# Editing a nanobody against a DUF4920 protein

The surface covered by this nanobody was a set of strands, with neighbouring loops and a helical patch, on a DUF4920 domain-containing protein from Flavobacteriales. Every structure and binding outcome described here was computed, not measured.

Target sequence: MRSFIALSAAVLLLASCAQTPAEEVVVYDYFGDSAAISTPVLTGSEVLKQLETSDSIWVTFQAPIQAVCQTKGCWMEVQLDSTTTALVRFKDYGFFVPMDASGEIATIGGAVKKQELSIEWLQEQARDANEPDSVVAAITKPEVRLTVMASGVALPQKEVVEGEAATEEAGHDHEGHDHE

Starting nanobody: EVQLVESGGGLVQPGGSLRLSCAASGFTSSNAYMAWFRQAPGKEREGVSGIWTGSGSTYYADSVKGRFTISSDNAKNTVYLQMNSLRPEDTAVYYCARRLPGFGRINIESGMHYWGKGTLVTVSS

This is the structural model for those sequences.
């Protein structure tokens, strides 16, 4: 008998208000149009599978962020599977993500498309990013790129150890400031 | 402007250890995918290990998993490969490589944009 499960020790803590250990509610910050984030939420592998039969799809998916633009957060690169990443850009430059979001799991709603990139195009992008001539010259093969035009992104809120609401259910959102 | 300089190669007996370093110089190194490749005589260059320096995510070839550990020191723009339990088949020239971020790809191993000159590792009695 696995009495340990019956321990439901978590039940013991139900009465505690903010200190309940079960307050594992993940709070998200939303960027862009939160209505673009919907169900089902696909994995990166499921996105890739749909791209086998279409060059462009509209989906909501989750993927870890591997890199973020260090100028303004205006793009991010996310991992779809062990060998495949996608470049995420944001609709109309209407929102950006934090420059320190690498390592977080993003939920992204938007259009994903497959695109072949010529050597010349890749070299020009590297020049525009101020890479040295030696790096530009080393680009000698075309690539297939996956791109995402994101209409909305959700990221887990970082810091909070918990108690934000300690006070006023003031839990809130990020924008109201005063009643926190 | 980016230079990748490997060091730490040498001769070691089977079962021994070596630590390779790859010092990157040039601009803006955070948020890069950095990787180690190796090429034994007569063989094609193969990926060994990689790290996204921004997220800390790491990757290992099956042949080295459990024996090799990749890490980065972003303050020094340096990536390390700790190689333990070395075997004769690990003998190769080891290359450091860097992939530019922001170029989403189907296969990130084929997208290395800059390469070091390599450091020789010989595992032999």

Numbering is sequential along each chain, with no antibody scheme. Residues belong to the binder unless marked as the target's. At the start, the CDR2 loop lay against target Gln66 and Gln79, while CDR3 ran past target Glu77 and along Thr83 to Thr85. Each mutant was made from, and compared with, the incumbent, the best design so far.

## 1. Asn107Asp

The Asn107Asp mutant had predicted binding on par with the starting design, which remained the incumbent. Both amide and acid only grazed target Thr83, suggesting that a charge at this CDR3 position had little to act on.

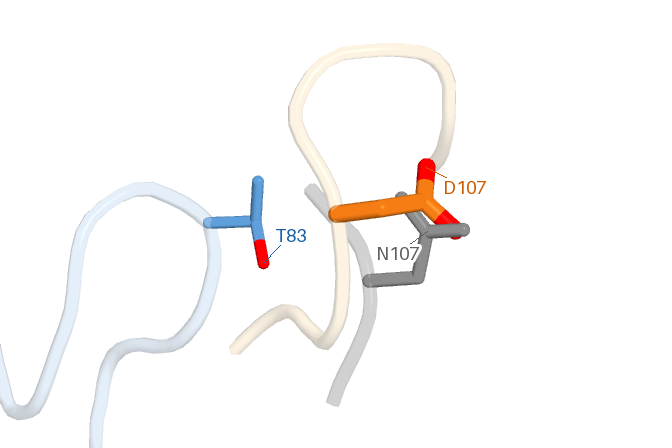
Asn107Asp beside target Thr83, with the old side chain gray, the new one orange and target residues blue. Throughout, dashed lines are the polar contacts of just the one model drawn; only those that persist from model to model count as bonds in the text.

## 2. Gly102Pro

Binding was modelled for Gly102Pro, which hurt it severely. The backbone of this CDR3 glycine had hydrogen-bonded to target Glu77. Proline lacks an amide hydrogen and restricts the backbone, either of which might explain the loss, but the mutant could not be placed reliably.

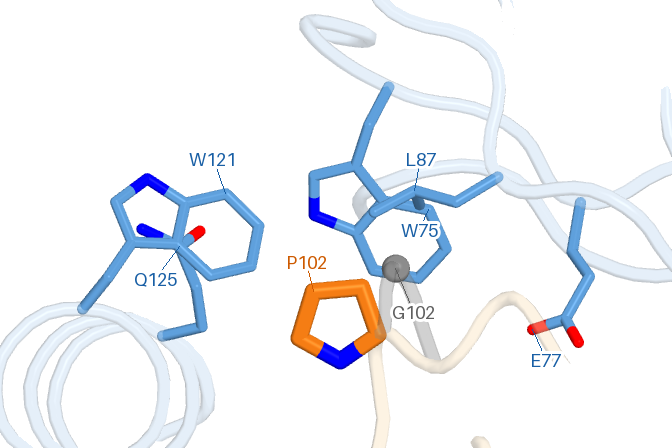
Gly102Pro with target Trp75, Glu77, Leu87, Trp121 and Gln125.

## 3. Arg99Leu

Arg99Leu modified CDR3, and predicted affinity rose, making this mutant the incumbent. Arginine had formed a salt bridge with target Glu77, whereas leucine found no lasting partner. Elsewhere, Val2 settled against target Val135 and the Gly104 backbone bonded to target Arg145, although Arg105 now lay near that same positive residue. The benefit may therefore have been indirect.

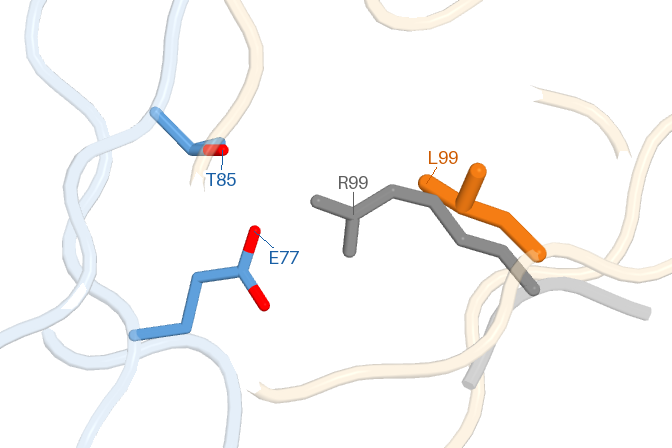
Arg99Leu with target Glu77 and Thr85.

## 4. Ile108Val

The Ile108Val mutant was predicted to bind more weakly than the incumbent. Isoleucine had rested against target Thr83 and shared a backbone hydrogen bond with it, while valine hardly reached it. The longer side chain probably helped hold this stretch of CDR3 in place.

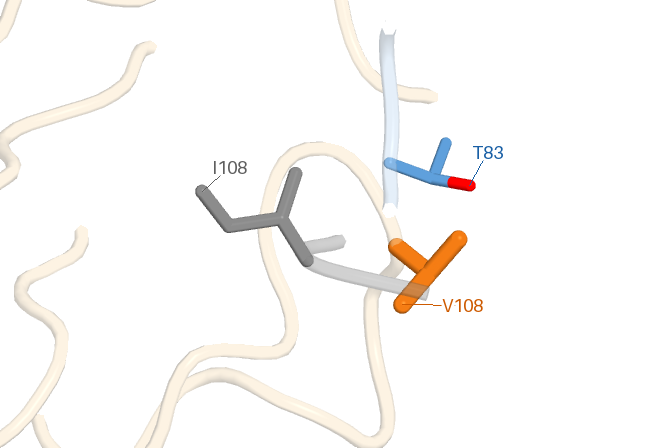
Ile108Val beside target Thr83, with the old binder laid onto the new pose.

## 5. Gly104Pro

Gly104Pro was evaluated next and hurt computed binding. The glycine backbone had hydrogen-bonded to target Glu77 and Arg145. Proline kept the latter bond and pressed against target Thr85, Ala86, Leu87 and Arg145, but lost the bond to the glutamate, and Pro101 left target Trp75. The added packing apparently could not repay those losses.

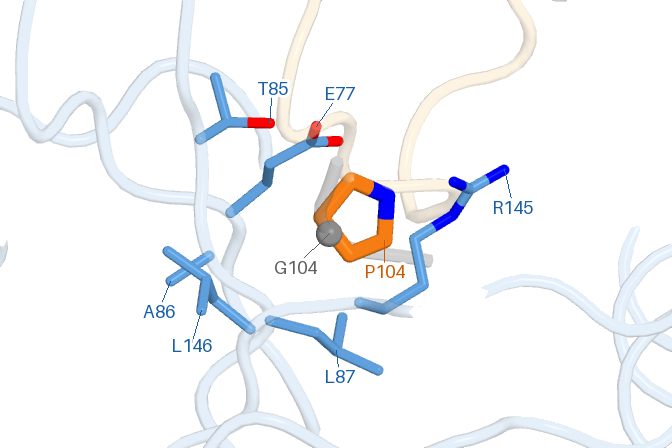
Gly104Pro with target Glu77, Thr85, Ala86, Leu87 and Arg145.

## 6. Arg105His

With Arg105His, predicted affinity held steady, and the edit was not kept. Histidine preserved the backbone hydrogen bonds to target Thr85. It removed the like-charge pairing with target Arg145, but gave up packing on that residue and a salt bridge to target Glu143. These effects may have cancelled.

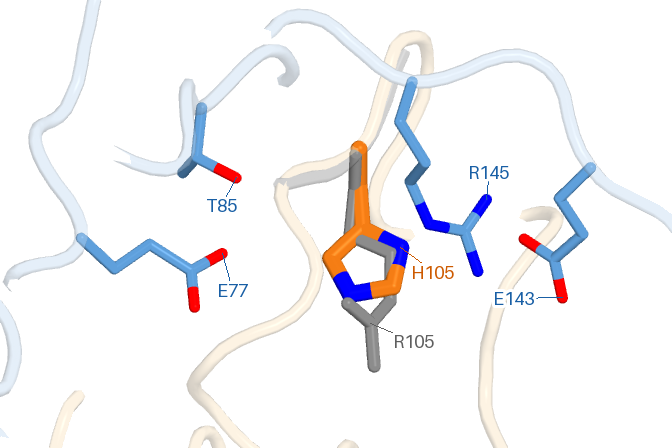
Arg105His with target Glu77, Thr85, Glu143 and Arg145.

## 7. Thr53Asn

The Thr53Asn mutant showed far weaker predicted binding than the incumbent. Neither residue made steady contact with the target, so direct contacts do not explain the drop. Threonine may have supported the shape of CDR2 beside Trp52.

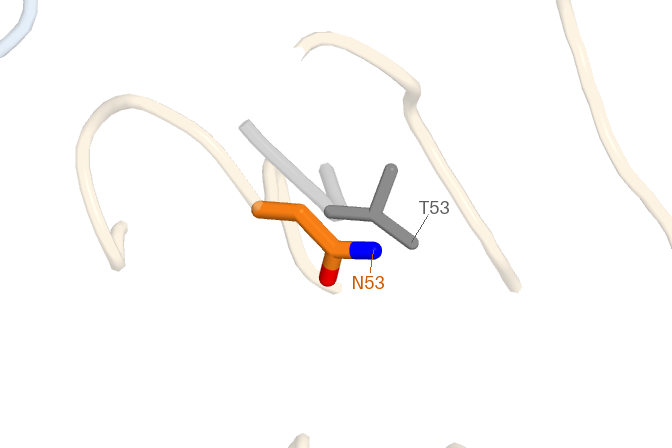
Thr53Asn, with no target residue near enough to draw.

## 8. Leu100Ile

Binding was computed for Leu100Ile, which neither helped nor hurt, so leucine stayed. It had leaned on target Glu131 and Val135, contacts that isoleucine did not sustain, while Ile108 gained packing on target Thr85. The contacts at position 100 thus seemed dispensable or readily offset.

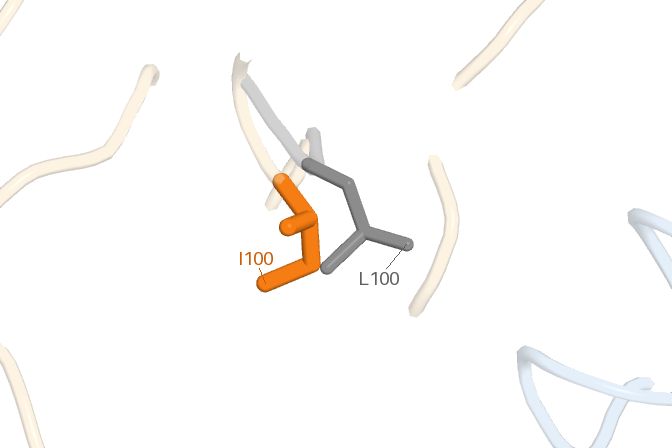
Leu100Ile, with the old binder laid onto the new pose and no target residue near enough to draw.

## 9. Gly104His

Gly104His altered CDR3, and predicted affinity fell sharply. No dependable pose emerged to compare with glycine's backbone bonds to target Glu77 and Arg145. Together with the proline result, this suggested that the site needed glycine's small size or backbone freedom.

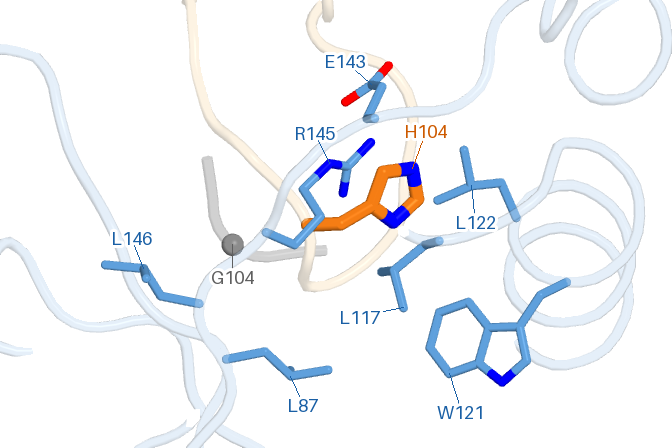
Gly104His laid onto the earlier design's pose, among target Leu87, Leu117, Trp121, Leu122, Arg145 and Leu146.

## 10. Arg105Tyr

The Arg105Tyr mutant was predicted to bind more strongly than the incumbent and replaced it. Tyrosine lost the salt bridge to target Glu143 but kept the backbone bonds to target Thr85 and, unlike histidine, the packing on target Arg145. A neutral ring can lie against arginine without repulsion, which plausibly explains the gain.

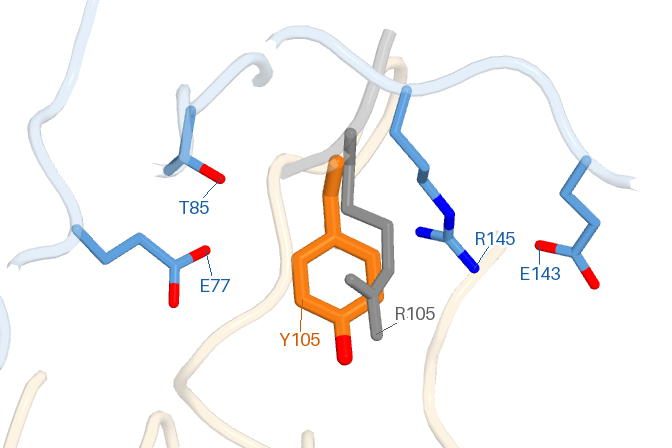
Arg105Tyr with target Glu77, Thr85, Glu143 and Arg145.

## 11. Leu100Val

Leu100Val left modelled binding about the same and was not carried forward. Valine rested on target Glu131 as leucine had, again suggesting that the exact aliphatic shape mattered little here.

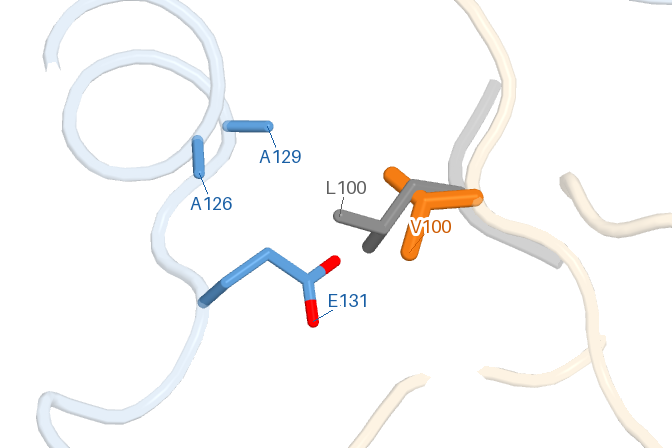
Leu100Val with target Ala126, Ala129 and Glu131.

## 12. Gly54Ser

Gly54Ser changed CDR2, and predicted affinity rose, so the edit joined the incumbent. Serine, like glycine, only brushed target Gln66 and Ser102, leaving the gain unexplained by local contacts. It may have steadied the loop, and farther away Phe27 came to rest on target Val135.

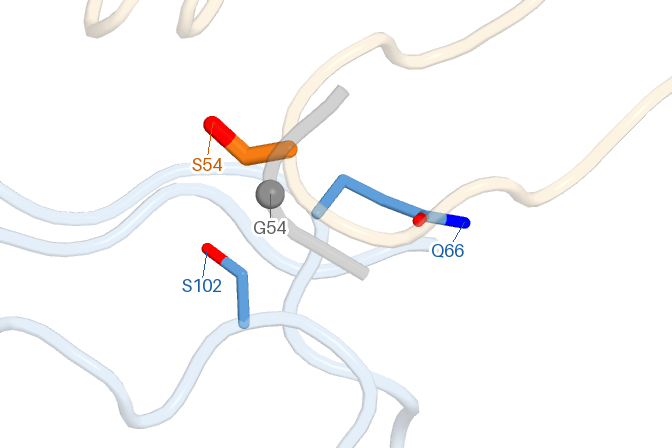
Gly54Ser with target Gln66 and Ser102.

## 13. Tyr105Val

The Tyr105Val mutant had weaker computed binding than the incumbent. The backbone bonds to target Thr85 survived, but packing on target Arg145 disappeared. Removing the positive charge therefore seemed insufficient without a side chain large enough to lie against that arginine.

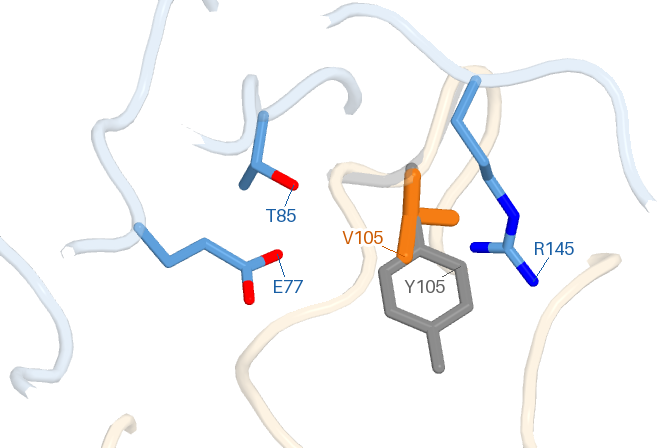
Tyr105Val with target Glu77, Thr85 and Arg145.

## 14. Ile106Phe

Binding was modelled for Ile106Phe, which made little difference, and isoleucine stayed. Both residues bonded through the backbone to target Thr84 and touched target Leu146. The ring also reached target Lys114, Val144 and Arg145, but Phe27 and Leu100 left target Val135, and Phe103 left target Ile139, perhaps offsetting the gain.

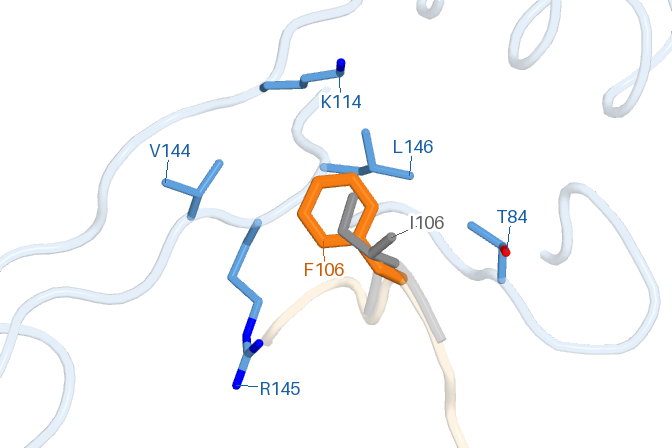
Ile106Phe with target Thr84, Lys114, Val144, Arg145 and Leu146.

## 15. Ile108Ser

With Ile108Ser, predicted affinity fell. Serine lost isoleucine's packing on target Thr83 and Thr85 and its backbone bond to the former. The pose shifted, and Gly102 lost its bonds to target Glu77 and Gln125. As with valine, a smaller side chain seemed to anchor the loop less well.

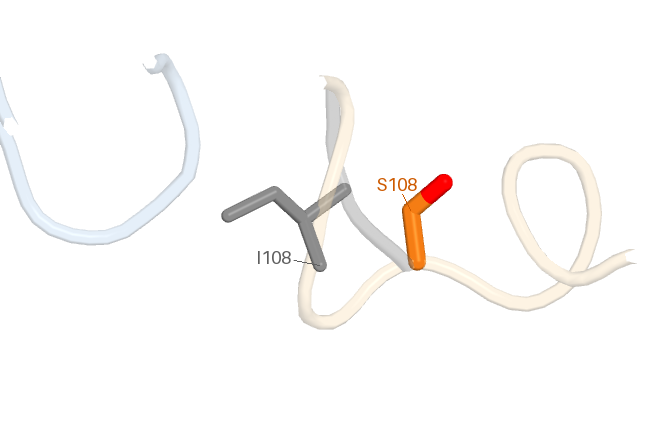
Ile108Ser, with the old binder laid onto the new pose and no target residue near enough to draw.

## 16. Trp52Ser

The Trp52Ser mutant was predicted to bind far more weakly than the incumbent. Tryptophan had covered target Gln66, Glu77 and Thr85 and hydrogen-bonded to target Gln79. Serine offered only a bond to target Gln66, while Ser55 lost its own hold on that residue. A small hydroxyl group apparently could not replace the broad indole ring.

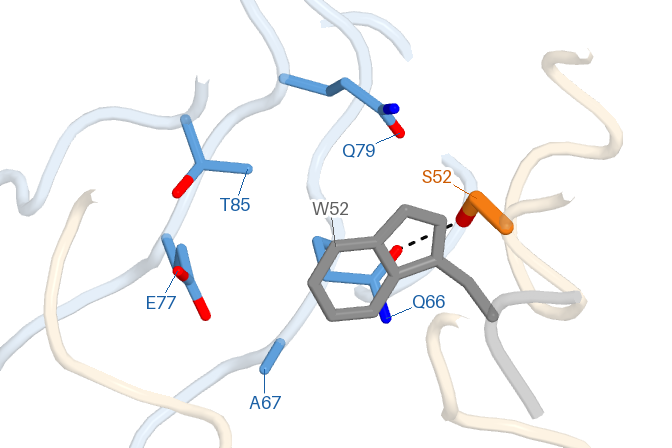
Trp52Ser with target Gln66, Ala67, Glu77, Gln79 and Thr85.

## 17. Tyr114Asn

Tyr114Asn helped computed binding and was kept. This CDR3 tyrosine had lain against target Val135, which asparagine only skimmed. Phe27 and Leu100 also lost contact with that valine, so the contacts do not explain the improvement.

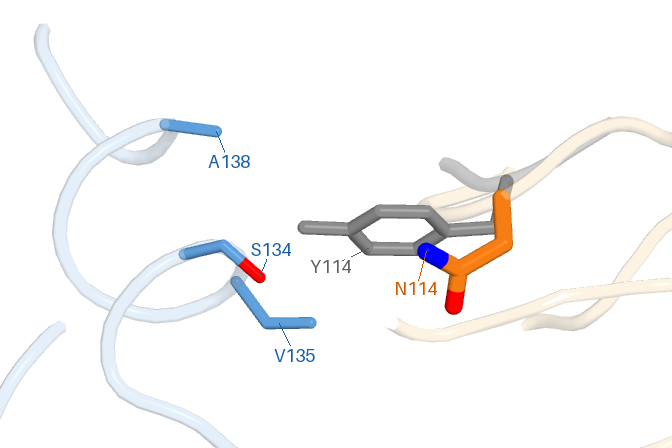
Tyr114Asn with target Ser134, Val135 and Ala138.

## The resulting design

The best design carried Gly54Ser/Arg99Leu/Arg105Tyr/Tyr114Asn. Its predicted binding was far better than that of the start, and its interface was modelled with confidence.

Final nanobody: EVQLVESGGGLVQPGGSLRLSCAASGFTSSNAYMAWFRQAPGKEREGVSGIWTSSGSTYYADSVKGRFTISSDNAKNTVYLQMNSLRPEDTAVYYCARLLPGFGYINIESGMHNWGKGTLVTVSS

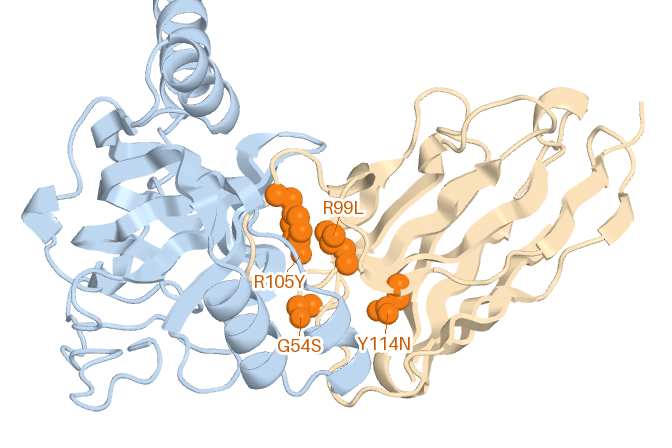
The final complex, with the target pale blue, the binder pale orange and the Gly54Ser/Arg99Leu/Arg105Tyr/Tyr114Asn side chains as orange spheres.

## What this target wants from a binder

The predictions favored a CDR3 that gripped through its backbone: Gly102, Phe103 and Gly104 bonded to target Glu77, while Tyr105, Ile106 and Ile108 bonded along target Thr83 to Thr85. Among side chains, they favored a large neutral aromatic at 105 against target Arg145, isoleucine's bulk at 108, and tryptophan at 52, with Ser55 and Ser57 bonding to target Gln66. Leu99, Ser54 and Asn114 were preferred for less evident reasons, and positions 100, 106 and 107 tolerated the substitutions tried.

The predictions argued against proline at 102, proline or histidine at 104, and smaller side chains in place of Trp52, Tyr105 or Ile108. They also disfavored asparagine in place of Thr53, a position that mattered even without a steady contact to the target.